The surface this nanobody covers is a patch of helices and short loops, mixing hydrophobic and charged side chains, on an RNA polymerase sigma-70 domain-containing protein from Lachnoclostridium sp. An138. All structures and binding outcomes here are computed predictions, not measurements.

Target: MDIKMESFEKEELKDVLIIKNDSKEVADDTYFQEVVLEYINNKMDNIEKSIIKYRYGLCGQKMTQREVSNVLGVPCSYIDRVEKRALIKMQNYFDNKVGGI

Starting nanobody: QVQLQESGGGLVQAGGSLRLSCAASGSTSNIVLSGWYRQAPGKEREQVAGIVKTGLTEYADSVKGRFTISRDNDTVYLQMNSLKPEDTAVYYCAANVFYYGPDRYVEEYWGQGTQVTVSS

This is the structural model for those sequences.
């Protein structure tokens, strides 16, 4: 299942990611969404994608970490760890696309 | 350890139906996510449907209303109705298994694939 740009809750996910301030030529909301969705769709494994998709409401209603834990049947501590790691990887991916292109 | 074996693929006329099965074996006690994926020649692999441990299902827009994913014990099914030539692809199942223990991690397992060909 591919996540559409229109379902992307840009303010919540964008607020968590830090945009690199020394690369101003490409960092608008449309480009941000395209880069982040490219990463989610093409670079995340299936469990990471599901966690991020549910946590940030990318294909439906946003879920808390506890709700995602209940739906997937894994501990909240695992959800938190994967989410934090996934956000770091997305941040690195975005920074490399914006800053190094 | 987990091994996934797809079956049920084949040749079918447009408008017809097929039912795919994905049997899991090995250390299957904590499969937390299962899904069906497909890849047509020259295209990227795409998710067709997913089912989480608690039964919540998801579908690609291109198959909603035509395909149904379900699970019975360690076997995951994909019922494919109203098939179209554009559904022609190799269909793969995948499963994610959560392992408790000191490191607590998920492993992702894939089947070898089963061909579905829909003639016009």
């Amino acid at each position: 299942m591919d996540i559409k740009m229109e379902s992307f809750e840009k303010e919540e996910l964008k607020d968590v990611l830090i945009i690199k301030n020394d690369s101003k030529e490409v960092a608008d909301d449309t480009y941000f969404q395209e880069v982040v969705l490219e990463y989610i769709n093409n670079k995340m494994d299936n469990i990471e994608k599901s966690i991020i998709k549910y946590r940030y409401g990318l294909c439906g209603q946003k879920m808390t970490q506890r709700e995602v834990s209940n739906v997937l049947g894994v501990p909240c501590s695992y959800i938190d760890r994967v989410e934090k790691r996934a956000l770091i990887k997305m941040q690195n991916y975005f920074d490399n696309k914006v800053g190094g292109i | 350890q987990v091994q996934l074996q797809e079956s049920g693929g084949g040749l079918v006329q447009a408008g017809g139906s097929l039912r795919l099965s994905c049997a899991a074996s090995g250390s299957t006690s904590n499969i937390v996510l299962s899904g069906w994926y497909r890849q047509a020649p020259g295209k990227e692999r795409e998710q067709v449907a997913g089912i989480v441990k608690t039964g919540l299902t998801e579908y690609a827009d291109s198959v909603k209303g035509r395909f149904t994913i379900s699970r019975d014990n360690d076997t995951v099914y994909l019922q494919m109705n109203s098939l179209k030539p554009e559904d022609t692809a190799v269909y793969y199942c995948a499963a994610n298994v959560f392992y408790y223990g000191p490191d607590r991690y998920v492993e992702e397992y894939w089947g070898q694939g089963t061909q579905v060909t829909v003639s016009s």

Numbering runs sequentially along each chain, not by an antibody scheme. Residues are the binder's unless marked as the target's. Each design modifies the incumbent, the best design so far.

## Design 1

Asn30 has no steady target contact, Tyr100 rests on target Pro75, and Arg104's backbone hydrogen-bonds to target Arg81. Would Asn30 to Leu, Tyr100 to Phe and Arg104 to Met hurt binding?

Result: Yes, they are predicted to hurt. Phe100 keeps its contact and Met104 adds packing on target Pro75, Ser77 and Tyr78, but Asp103 loses its backbone bond to target Arg81. Extra packing evidently guarantees nothing.

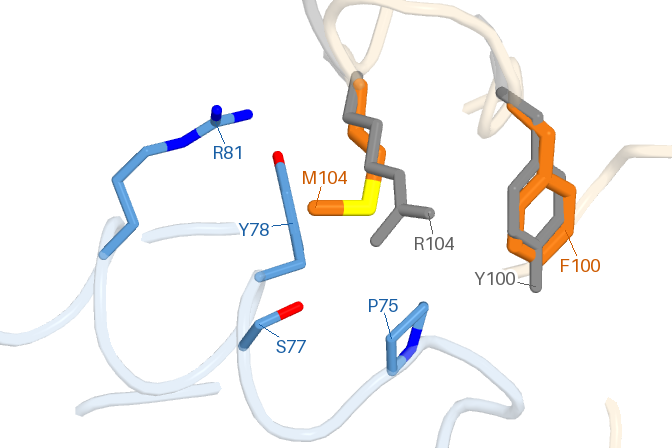
Arg104 to Met and Tyr100 to Phe near target Pro75, Ser77, Tyr78 and Arg81, with old side chains gray, new ones orange and target residues blue. Only one of the repeated predictions is pictured each time, with dashes for its possible hydrogen bonds; the text goes by what most predictions agree on, which may be fewer bonds.

## Design 2

Glu58 in CDR2 forms a salt bridge with target Lys53 and a hydrogen bond with target Tyr54, while Tyr105 grazes target Tyr78 and Arg81. Would Asn30 to Asp, Glu58 to Leu and Tyr105 to Trp be preferred over the incumbent?

Result: No, the incumbent is predicted to bind far better. No reliable pose emerges. Leucine can make neither of Glu58's polar interactions, a plausible cause.

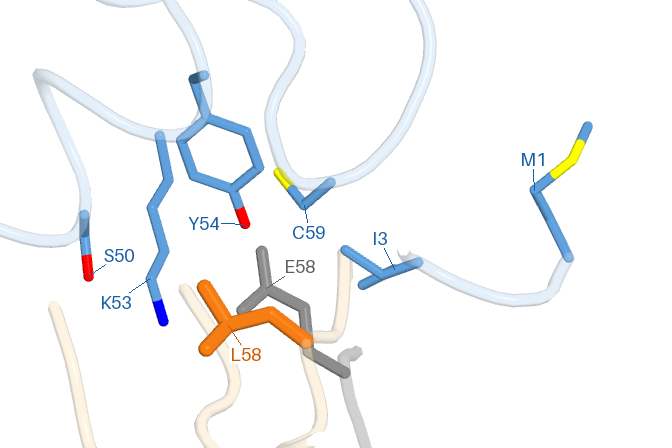
Glu58 to Leu near target Lys53 and Tyr54.

## Design 3

Leu56 lies against target Tyr54 and Val71, and Val106 against target Ile47 and Tyr78. Do Asn30 to Tyr, Leu56 to Gly and Val106 to Ile hurt or help?

Result: They hurt predicted binding badly, leaving the pose uncertain. Glycine removes a hydrophobic side chain, and isoleucine may crowd a snug site.

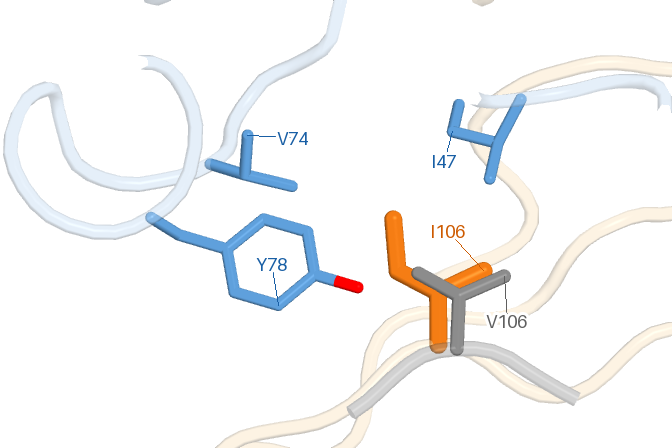
Val106 to Ile among target Ile47, Val74 and Tyr78.

## Design 4

Leu33 in CDR1 touches target Asn46 and Ile47. What happens with Asn30 to Gly, Leu33 to Met and Leu56 to Val?

Result: Predicted binding deteriorates. Met33 additionally reaches target Ser50 and Leu72, but Val56 only brushes target Tyr54 and Val71. Position 56 may need leucine's length.

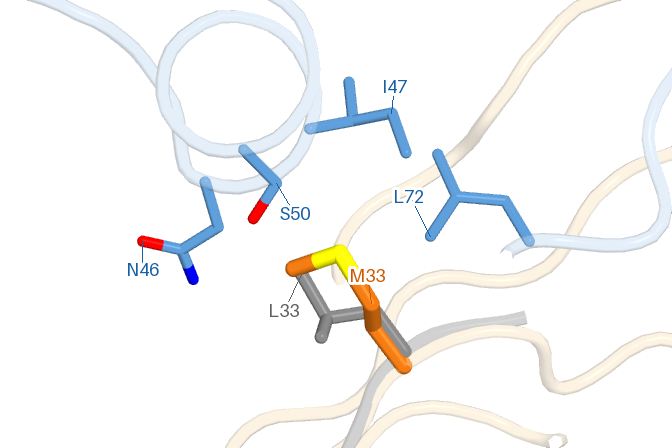
Leu33 to Met near target Asn46, Ile47, Ser50 and Leu72.

## Design 5

Tyr59 grazes target Met1, Tyr100 meets target Pro75, and Glu108 hydrogen-bonds to target Asn46 near the like-charged target Asp45. Are Tyr59 to Phe, Tyr100 to Asp and Glu108 to Asp positive, negative or null for affinity?

Result: Negative, the prediction says. Asp100 leaves the proline, and Asp108 seems too short to reach target Asn46. Glu58's salt bridge and Asp103's backbone bond also disappear.

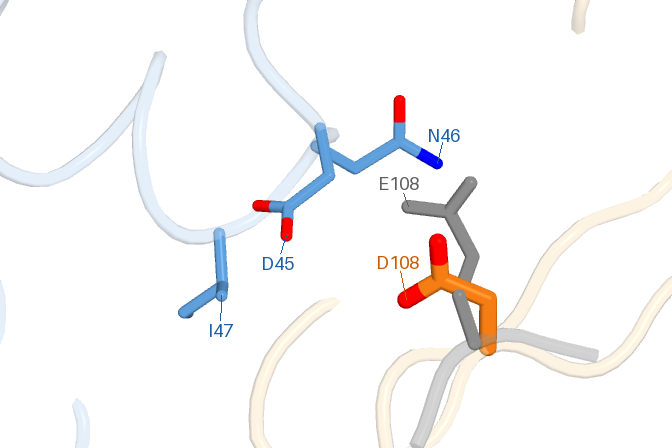
Glu108 to Asp beside target Asp45, Asn46 and Ile47.

## Design 6

Val32 packs against target Val74, the binder's Lys53 skims target residues 71 to 73, and Thr54 hydrogen-bonds to target Val71's backbone. After Val32 to Trp, Lys53 to Tyr and Thr54 to Gln, does the binder attach better?

Result: No, it is expected to attach far less well, with no dependable pose. The bulkier replacements may not fit this close to the target.

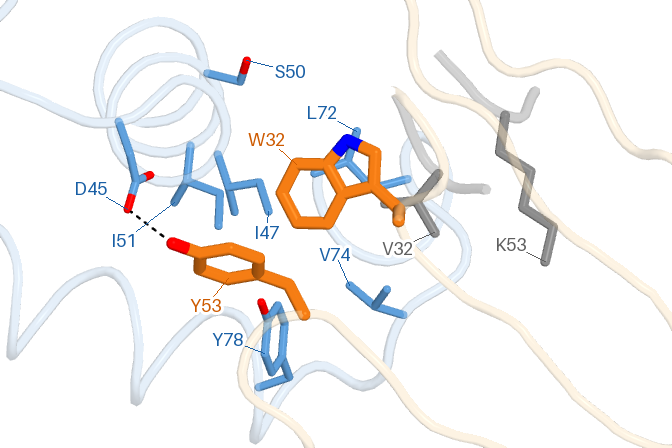
Val32 to Trp and Lys53 to Tyr near target Ile47, Leu72, Val74 and Tyr78.

## Design 7

Val32, Glu58 and Glu108 engage target Val74, Lys53 and Asn46 respectively. Would Val32 to Ile, Glu58 to Asp and Glu108 to Asp hurt?

Result: Yes, they are predicted to hurt greatly, and the pose becomes unreliable. Asp108 recurs from design 5 and is a suspect, though it is never tested alone.

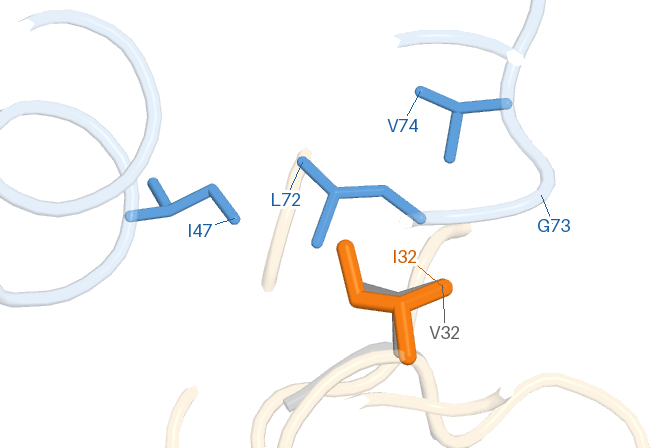
Val32 to Ile near target Ile47, Leu72, Gly73 and Val74.

## Design 8

Leu33 and Val106 both lean on target Ile47, and the binder's Lys53 makes only glancing contact. Would Leu33 to Thr, Lys53 to Glu and Val106 to Ile be preferred?

Result: No, the incumbent's computed binding is much better. No trustworthy pose appears. Altering two partners of target Ile47 at once may spoil the hydrophobic fit.

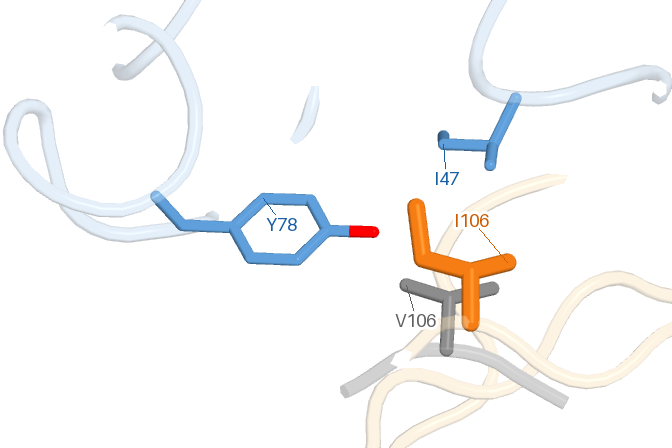
Val106 to Ile, laid onto the incumbent's pose, beside target Ile47 and Tyr78.

## Design 9

Glu58 pairs with target Lys53, Tyr59 skims target Met1, and Val106 meets target Ile47 and Tyr78. Do Glu58 to Val, Tyr59 to Met and Val106 to Met hurt or help?

Result: They hurt predicted binding severely, and the binder finds no clear placement. Losing the acid at 58 and enlarging 106 are both possible causes.

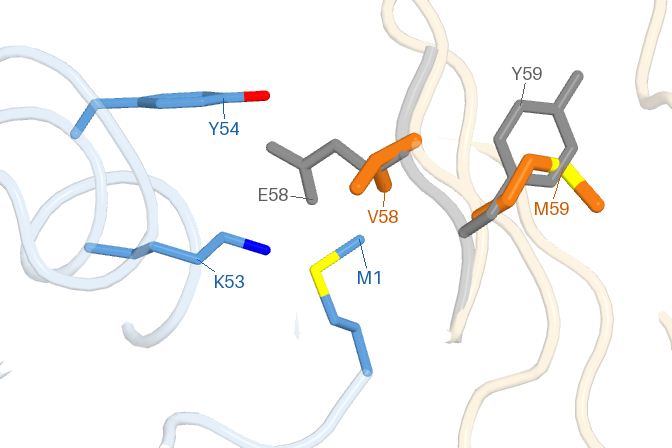
Glu58 to Val and Tyr59 to Met, laid onto the incumbent's pose, near target Met1, Lys53 and Tyr54.

## Design 10

Leu33 touches target Asn46 and Ile47, while Tyr100 and Arg104 meet target Pro75 and Arg81 respectively. What happens with Leu33 to Ala, Tyr100 to Asn and Arg104 to His?

Result: Modelled binding deteriorates sharply, without a credible pose. Shrinking positions 33 and 100 probably sacrifices packing at two separate places.

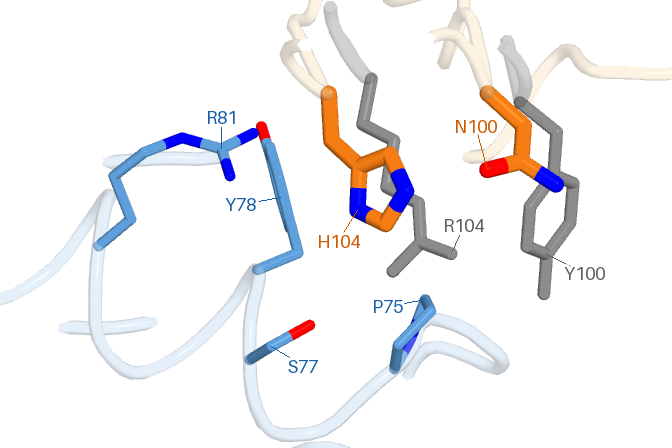
Arg104 to His and Tyr100 to Asn near target Pro75, Ser77, Tyr78 and Arg81.

## Design 11

Leu33 sits against target Asn46 and Ile47, whereas Tyr59 and Tyr105 only brush the target. How would you rate Leu33 to Phe, Tyr59 to Asp and Tyr105 to Pro?

Result: Strongly negative for predicted affinity, with the pose unresolved. A rigid ring may crowd position 33, and proline could distort CDR3.

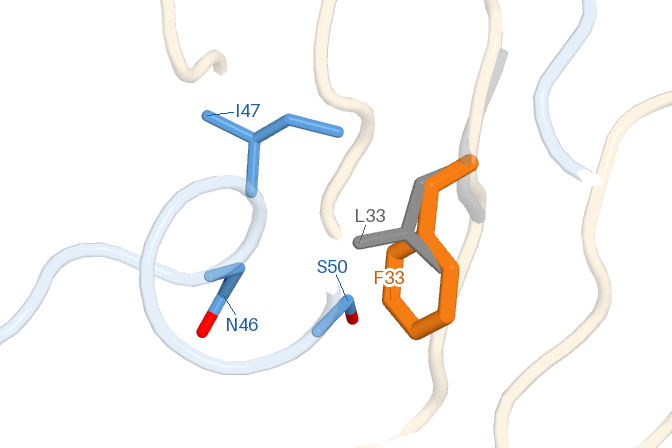
Leu33 to Phe, laid onto the incumbent's pose, near target Asn46, Ile47 and Ser50.

## Design 12

Glu58 bridges to target Lys53, Asn96 grazes target Asn46 and Ile47, and Arg104's backbone bonds to target Arg81. After Glu58 to Asp, Asn96 to His and Arg104 to Gly, does the binder attach better?

Result: No, predicted attachment is about as before, so the starting nanobody remains the incumbent. Asp58 keeps the salt bridge, Gly104 keeps the backbone bond, and His96 packs on target Asn46, while Asp103 and Glu108 each lose a hydrogen bond. Arginine's side chain looks dispensable.

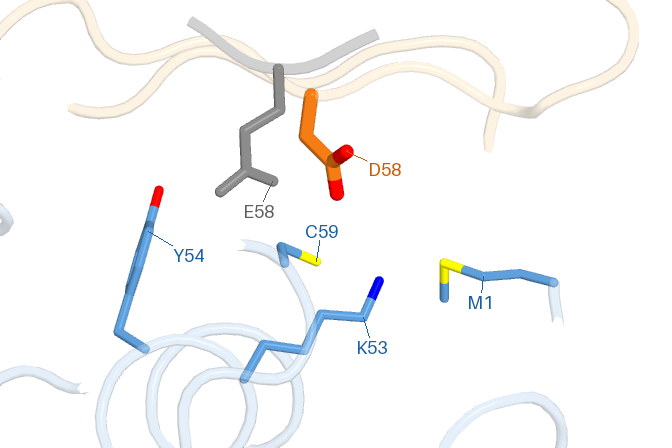
Glu58 to Asp near target Lys53 and Tyr54.

## Design 13

Glu58 pairs with target Lys53, Arg104 contacts target Arg81 through its backbone, and Tyr105 skims target Tyr78 and Arg81. Would Glu58 to Asp, Arg104 to Glu and Tyr105 to Met hurt?

Result: No, they are predicted to help, and this design becomes the incumbent. Glu104 adds a salt bridge to target Arg81, Asp58 keeps its own, and framework Gln47 gains a hydrogen bond to target Lys53. Met105 makes little contact, and Asp103's bond goes. Placing an acid opposite the target's arginine is the likeliest benefit, though it is not isolated.

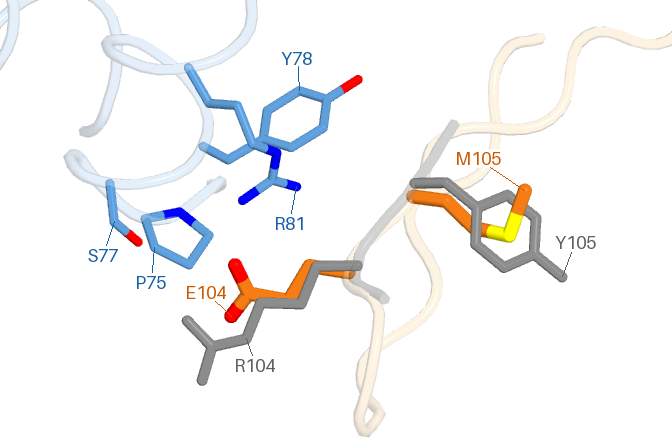
Arg104 to Glu and Tyr105 to Met near target Pro75, Ser77, Tyr78 and Arg81.

## Design 14

Leu33 packs against target Asn46 and Ile47, Asp58 pairs with target Lys53, and Ala94 grazes target Asn46. Would Leu33 to Gly, Asp58 to Pro and Ala94 to Gly be preferred?

Result: No, the incumbent is expected to bind far better. No convincing pose forms. Both a hydrophobic side chain and an acid are removed, and the glycines may loosen the fold.

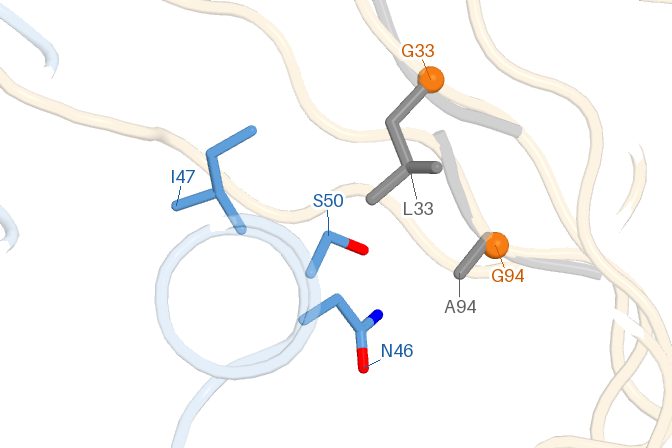
Leu33 to Gly and Ala94 to Gly, laid onto the incumbent's pose, near target Asn46, Ile47 and Ser50.

## Design 15

Val32 touches target Val74, Val52 nestles among target Tyr54, Val71 and Leu72, and Asn96 skims target Asn46 and Ile47. Do Val32 to Ile, Val52 to Thr and Asn96 to Leu hurt or help?

Result: They help predicted binding, giving a new incumbent. Threonine, shaped like valine, keeps the packing and adds a hydrogen bond to target Val71's backbone. Leu96 takes over target Asn46 and Ile47 from Leu33, and Ile32 stays on target Val74. Leu56 also reaches target Met63, and Glu104 reaches target Tyr78. Ile32 and Asp58 are now both carried forward, which strengthens the suspicion of Asp108 in design 7.

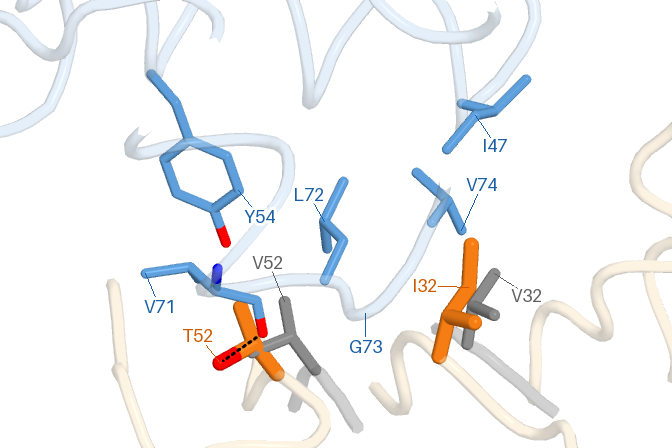
Val52 to Thr and Val32 to Ile near target Tyr54, Val71, Leu72 and Val74.

## Design 16

Thr54 packs on target Val71 and bonds to its backbone, Gly101 has no steady contact, and Met105 brushes target Tyr78. What happens with Thr54 to Ala, Gly101 to Asp and Met105 to His?

Result: Predicted binding improves, and this design becomes the incumbent. The backbones of Ala54 and the binder's Lys53 both hydrogen-bond to target Val71's backbone, and Ile32 gains target Leu72, though Glu104 loses its backbone bond. The smaller alanine may let CDR2 settle closer. Asp101 and His105 make little or no contact, so their roles are unexplained.

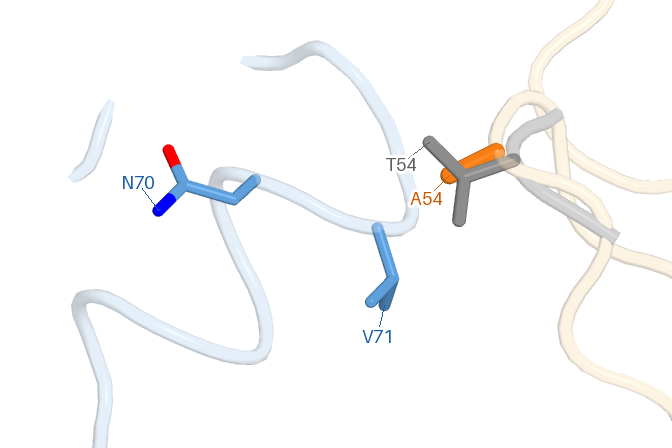
Thr54 to Ala beside target Asn70 and Val71.

## Design 17

Ala54 lies against target Val71, Asp58 now hydrogen-bonds to target Tyr54, and Phe98 covers target Val74, Pro75 and Tyr78. How would you rate Ala54 to Lys, Asp58 to Leu and Phe98 to Val?

Result: Strongly negative for predicted affinity, with no reliable pose. Lysine may crowd the backbone pairing, leucine cannot replace the hydrogen bond, and valine offers much less surface than an aromatic ring.

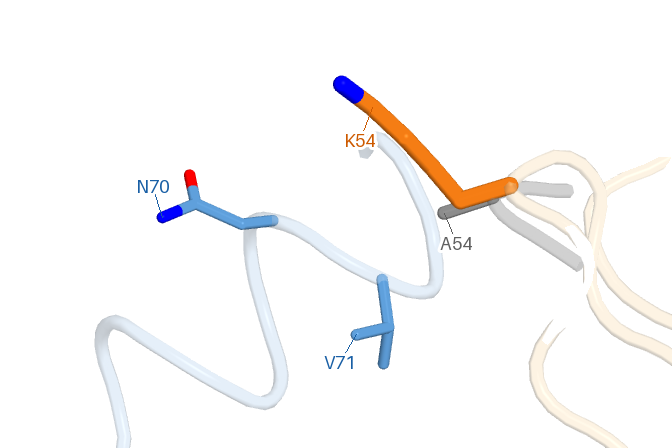
Ala54 to Lys, laid onto the incumbent's pose, beside target Asn70 and Val71.

## What this target wants

Design 16 is the best overall, predicted to bind far better than the start, with moderate confidence in its interface. It carries Ile32, Thr52, Ala54, Asp58, Leu96, Asp101, Glu104 and His105.

Final nanobody: QVQLQESGGGLVQAGGSLRLSCAASGSTSNIILSGWYRQAPGKEREQVAGITKAGLTDYADSVKGRFTISRDNDTVYLQMNSLKPEDTAVYYCAALVFYYDPDEHVEEYWGQGTQVTVSS

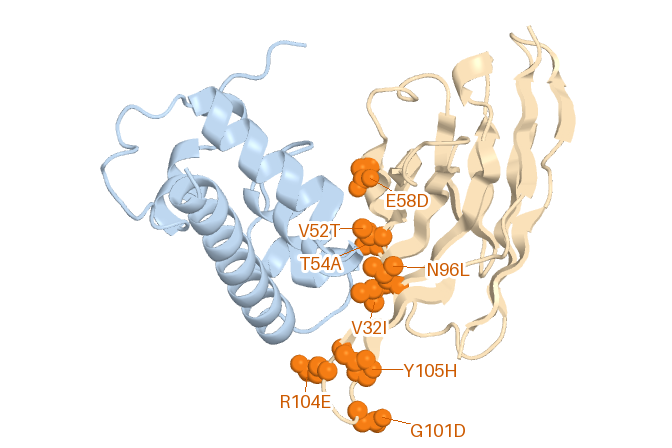
The final complex, with the target pale blue, the binder pale orange and side chains that differ from the start as orange spheres.

Because substitutions came in threes, single-position preferences are inferences. The predictions favor a hydrophobic center, with Ile32, Leu96, Phe98 and Val106 covering target Ile47, Leu72, Val74, Pro75 and Tyr78. In CDR2 they favor threonine's hydroxyl at 52 and a small residue at 54, both by target Val71's backbone, with leucine's reach at 56.

Around that center they favor three acids: one at 58 facing target Lys53 and Tyr54, glutamate at 104 for target Arg81, and full-length glutamate at 108 for target Asn46. They argue against removing the acid at 58, shortening 56 or 108, enlarging 54 or 106, and replacing Leu33, even though that leucine no longer packs on the target.